Researcher: A threonine on a helix sits at the centre of this site, on a DUF3572 domain-containing protein from Rhodobacterales.

The target sequence is: MMNEATAQTIALNVLTWLAGDDDLFAIFMGSSGMSAQELAQRAGEAEVLAAVLDFVTMDDAWVLRWAEETGGAPTAPMEARMALPGGAQVNWT

The starting nanobody is: QVQLVESGGGLVQPGRSLRLSCAASGYNISGKTVAWYRQAPGKQRELVASIAKNDIKLYADSVKGRFTISRDNGKNTVYLQMNSLKPEDTAVYYCNVLNLEYWGQGTQVTVSS

Modeller: That is target Thr16, which meets the binder's CDR2. Numbering runs sequentially along each chain, without an antibody scheme. All structures and outcomes here are computed predictions, and no binding has been measured.

Researcher: Predict the consequence of the binder replacement Lys57Ile, in CDR2, for target engagement.

Modeller: Probably much weaker engagement. Lys57 only grazes target Ala40, yet the mutant cannot be placed reliably. The contacts do not explain this.

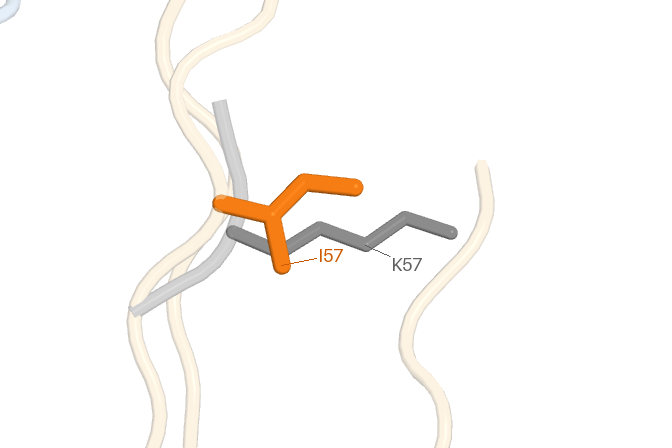
Lys57Ile, with the old side chain gray and the new one orange; target residues, blue in other close-ups, are too distant to be drawn. Here and below, any dashes link polar atoms that lie close in one sampled model; the discussion ignores those that don't recur across predictions.

Researcher: Does Asn99Gly, in CDR3, make this a weaker binder?

Modeller: Not weaker, just about equivalent in the prediction. Asn99 rests against target Glu69, while glycine only brushes Glu69 and Thr70, so that side chain seems to contribute little. The starting design remains the incumbent.

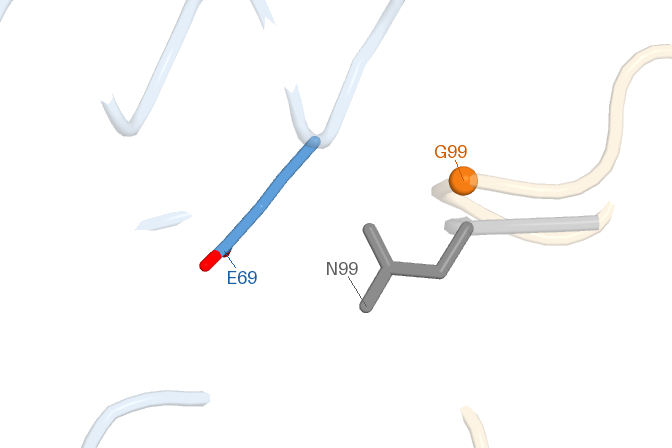
Asn99Gly beside target Glu69.

Researcher: Does Ser50Asp, in CDR2, weaken or strengthen the association?

Modeller: It greatly weakens the predicted association. Ser50 lies against target Thr16 and hydrogen-bonds to it, whereas aspartate yields no dependable complex. A larger, charged group probably cannot be buried there.

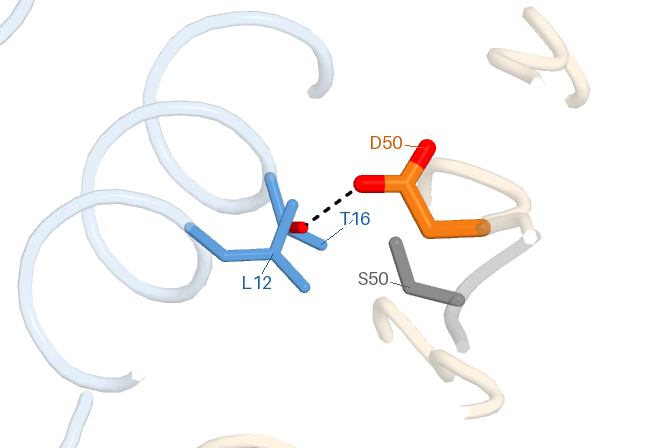
Ser50Asp with target Leu12 and Thr16.

Researcher: In which direction does Leu58Met, also in CDR2, push binding?

Modeller: Predicted binding stays about level, and leucine is kept. Leu58 touches target Leu15, Thr16, Ala40 and Ala43, and methionine retains all but Ala40. This largely nonpolar patch apparently accepts another greasy chain of similar size.

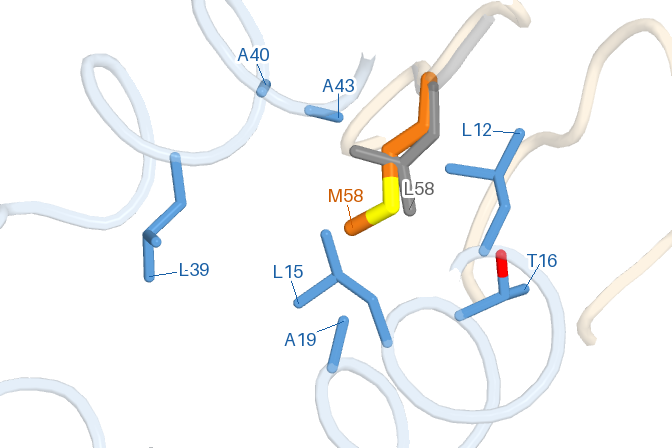
Leu58Met among target Leu15, Thr16, Ala40 and Ala43.

Researcher: Is Leu58Asn a gain or a loss for binding, in your view?

Modeller: A large predicted loss. Leucine's packing gives way to an uncertain placement, plausibly because an amide sheds water there without finding good hydrogen-bond partners.

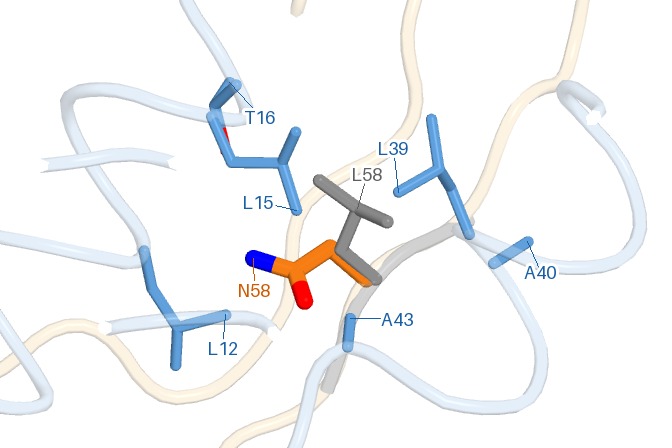
Leu58Asn laid onto the earlier pose, near target Leu15, Thr16, Ala40 and Ala43.

Researcher: Comment on whether Ala52Val/Ile56Leu, both in CDR2, favours or disfavours binding.

Modeller: It strongly favours modelled binding and becomes the incumbent. Val52 keeps alanine's contact with target Ala19. Leu56 keeps isoleucine's contact with target Phe25 and also reaches Ala36 and Ala40. Fuller nonpolar packing is the likely reason, though neither replacement can be credited alone.

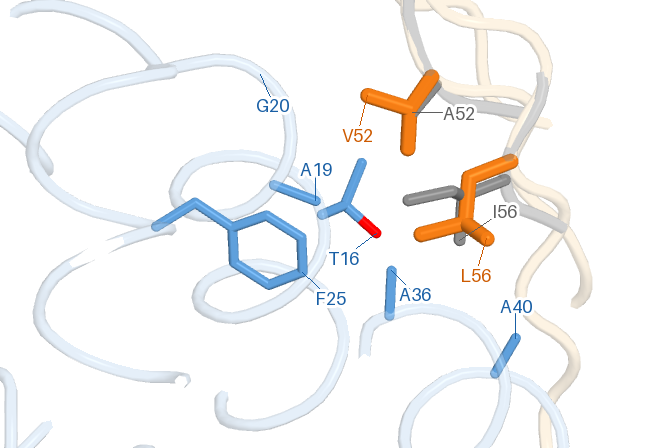
Ala52Val/Ile56Leu with target Ala19, Phe25, Ala36 and Ala40.

Researcher: What should Asn99Leu do to target engagement?

Modeller: Weaker engagement is expected. Asn99 in the incumbent touches target Glu69, and their backbones share a hydrogen bond. Leucine keeps the contact but loses the bond, although binder Lys53 gains a salt bridge to target Asp22. Since glycine is tolerated in the starting design, hydrophobic bulk here may be the trouble.

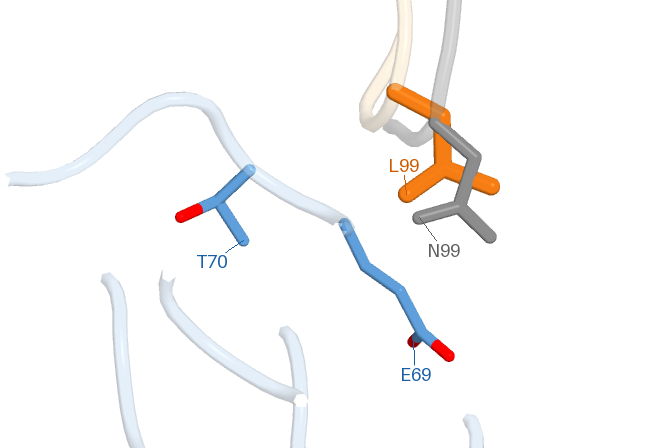
Asn99Leu beside target Glu69 and Thr70.

Researcher: Might Leu56Lys make this a weaker binder?

Modeller: Yes, far weaker by prediction. Leucine lies against target Phe25, Ala36 and Ala40, and with lysine no convincing arrangement emerges. Those side chains presumably offer nothing to offset burying a charge.

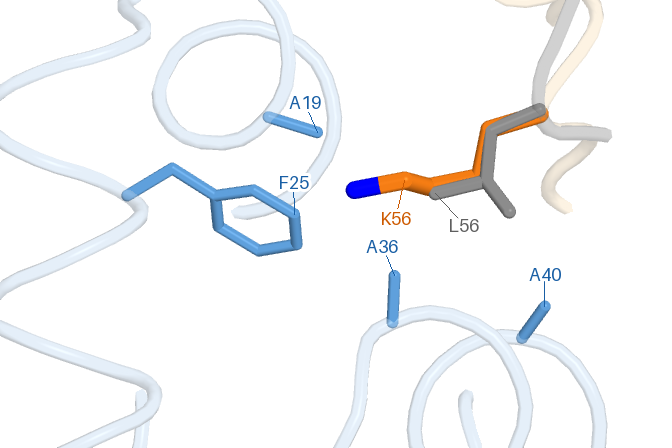
Leu56Lys laid onto the earlier pose, near target Phe25, Ala36 and Ala40.

Researcher: Does Leu58Asn/Asn99Asp weaken or strengthen the association?

Modeller: It sharply weakens the computed association. The mutant has no trustworthy placement, so neither Leu58's packing nor Asn99's backbone bond has a clear successor. Leu58Asn is already damaging alone, which leaves the aspartate's effect unknown.

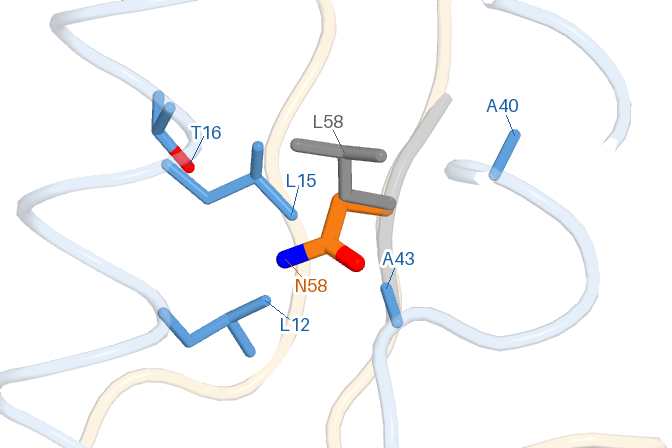
Leu58Asn laid onto the earlier pose, with target Leu12, Leu15, Thr16, Ala40 and Ala43.

Researcher: Which way does Lys53Trp/Leu98Tyr, spanning CDR2 and CDR3, push binding?

Modeller: Steeply downward, as modelled. Lys53 touches target Gly20 and hydrogen-bonds to its backbone; tryptophan instead bonds to the backbone of Ala19 and leans on Phe25. Tyr98 keeps leucine's contacts with target Trp17 and Thr70, adding Thr16 and a hydrogen bond to Asn13. These contacts do not explain the decline, and neither replacement can be singled out.

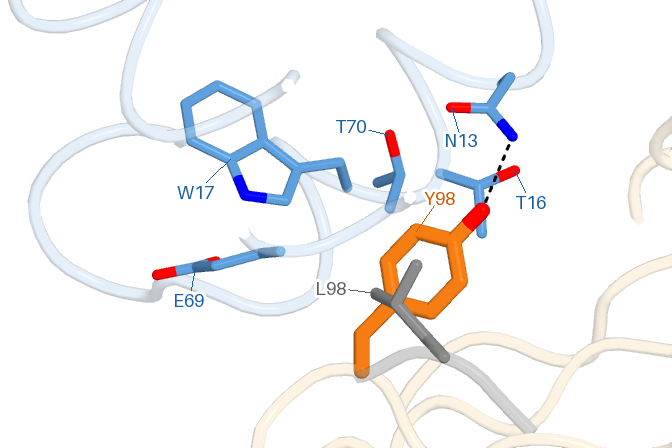
Leu98Tyr with target Asn13, Thr16, Trp17 and Thr70.

Researcher: Would you call Leu58Phe a gain or a loss?

Modeller: A predicted gain, and it is carried forward. The ring keeps leucine's contacts with target Leu15, Thr16 and Ala40 and extends to Ala19, Leu39 and Ala43. It seems to fill the hydrophobic hollow between the helices more completely. Binder Lys53 also pairs with target Asp22.

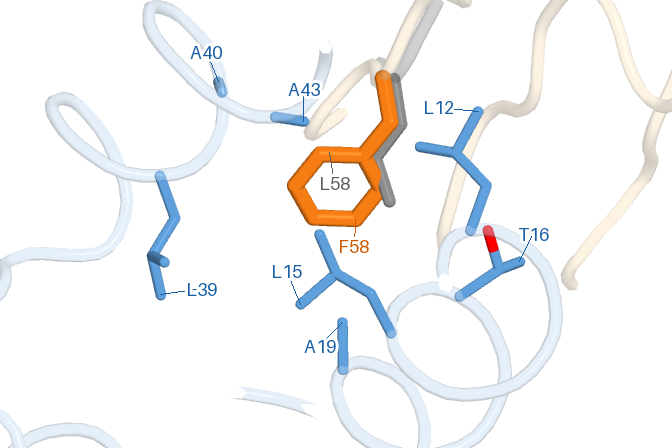
Leu58Phe among target Leu15, Thr16, Ala19, Leu39, Ala40 and Ala43.

Researcher: Does Phe58Tyr favour or disfavour binding?

Modeller: It heavily disfavours predicted binding. Phenylalanine nestles in that hollow, but adding a hydroxyl leaves the complex unresolved. The extra group may be too long for the space or too polar to bury.

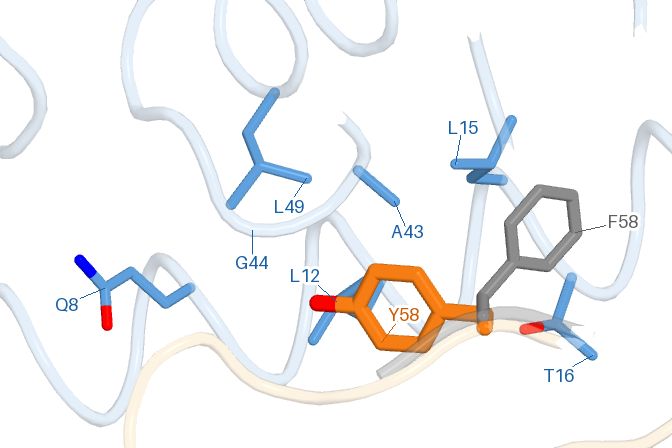
Phe58Tyr laid onto the earlier pose, near target Leu12, Leu15, Ala43, Gly44 and Leu49.

Researcher: Predict how Thr33Leu, in CDR1, affects engagement.

Modeller: Stronger engagement is expected, making this the incumbent. Threonine scarcely reaches target Thr16, while the longer leucine settles against Thr16 and Gly20, probably covering the helix better. Elsewhere, binder Tyr37 and Leu47 gain packing with target Thr9, and binder Leu100 gains a backbone hydrogen bond with target Thr70. Binder Lys53 gives up its bonds to target Gly20 and Asp22, and binder Leu98 parts from Thr70.

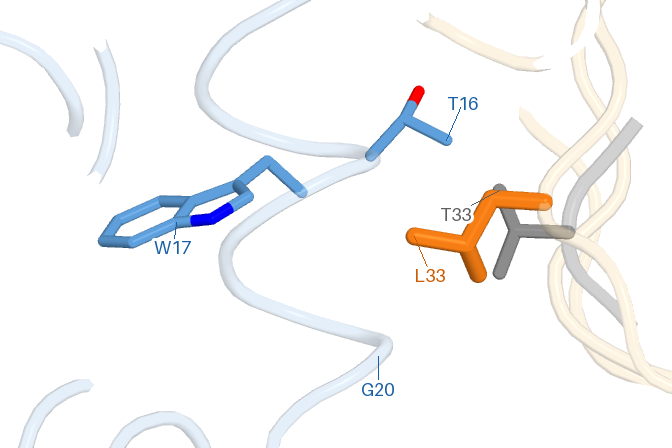
Thr33Leu with target Thr16, Trp17 and Gly20.

Researcher: I wonder whether Leu56Phe makes this a weaker binder.

Modeller: Yes, a much weaker one in the prediction. Leu56 now touches only target Phe25. Phenylalanine adds Ala36, and the Lys53 salt bridge returns, so the contacts give no clear cause. The rigid ring may simply fit poorly.

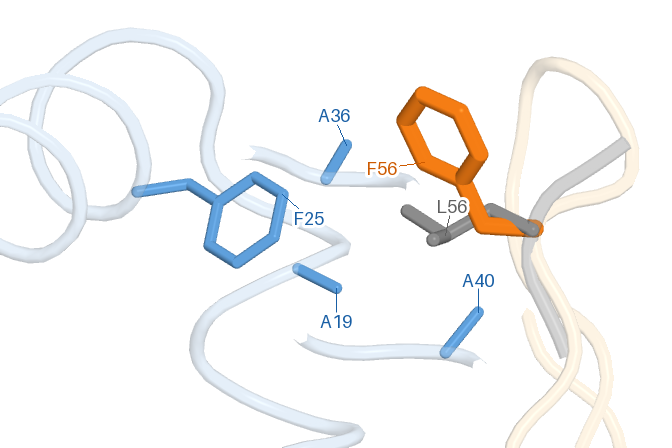
Leu56Phe near target Ala19, Phe25, Ala36 and Ala40.

Researcher: Does Leu100Gln, in CDR3, weaken or strengthen the association?

Modeller: Neither, as computed, so leucine stays. Both residues touch target Thr70 and make the same backbone hydrogen bond with it, which probably depends little on the side chain.

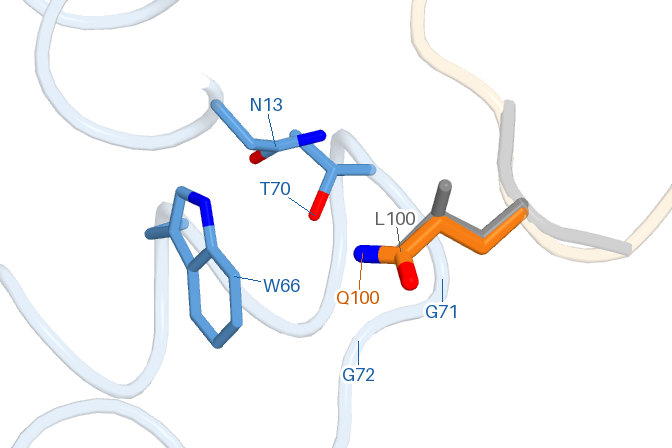
Leu100Gln beside target Trp66, Thr70 and Gly71.

Researcher: In which direction does Leu33Val/Phe58Leu push binding?

Modeller: Far downward, by prediction. Val33 only skims target Thr16 and Gly20, and Leu58 lacks the ring's reach to target Ala19, Leu39 and Ala43. The binder's framework loosens too: Tyr37 loses its packing with target Thr9, and Gln44 and Leu47 lose hydrogen bonds to target Thr6 and Thr9. Binder Leu56 regains target Ala40 and Lys53 its salt bridge, without compensating. Both smaller side chains probably underfill the interface, though their shares cannot be separated.

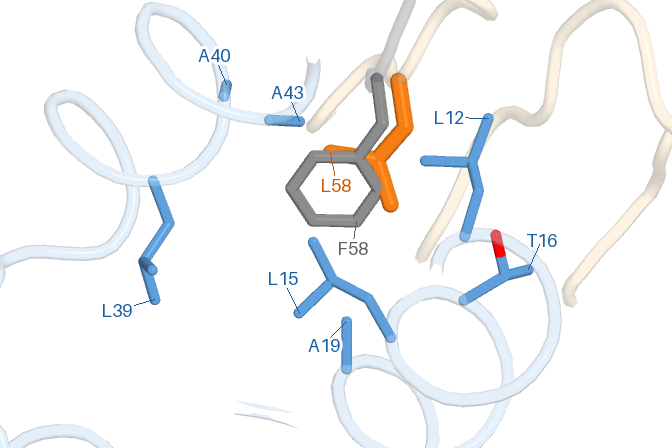
Phe58Leu among target Leu15, Thr16, Ala19, Leu39, Ala40 and Ala43.

Researcher: Which design is best overall?

Modeller: Thr33Leu/Ala52Val/Ile56Leu/Leu58Phe, which has a confidently modelled interface and is predicted to bind far better than the start.

Its sequence is: QVQLVESGGGLVQPGRSLRLSCAASGYNISGKLVAWYRQAPGKQRELVASIVKNDLKFYADSVKGRFTISRDNGKNTVYLQMNSLKPEDTAVYYCNVLNLEYWGQGTQVTVSS

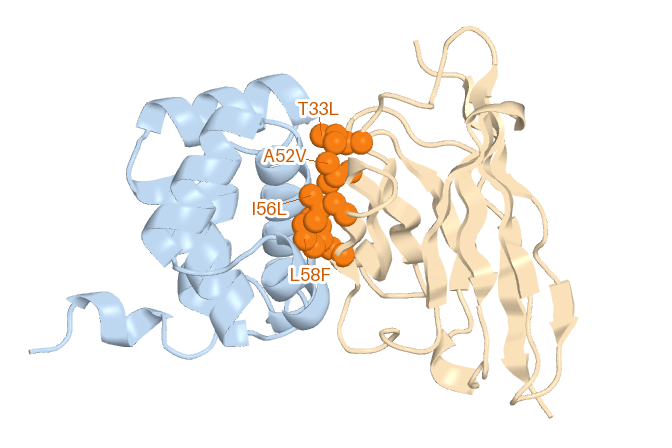
The final complex, with the target pale blue, the binder pale orange and side chains that differ from the start as orange spheres.

Researcher: What does this target want from a binder?

Modeller: The predictions favour closely fitted nonpolar side chains around target Thr16 and the neighbouring hollow. On the binder, that means phenylalanine at 58, leucine at 33, and valine at 52 together with leucine at 56. Small Ser50 supplies a hydrogen bond to Thr16, Leu98 covers target Trp17, and framework residues Tyr37, Gln44, Leu47 and Lys64 add further hydrogen bonds.

They disfavour aspartate at 50, lysine or phenylalanine at 56, isoleucine at 57, asparagine or tyrosine at 58, leucine at 99, and Trp53 paired with Tyr98. Glycine at 99 and glutamine at 100 appear tolerated. The salt bridge from binder Lys53 to target Asp22 turns up in both better and worse mutants, so it is a poorer guide than matching each side chain's size, shape and polarity to its place.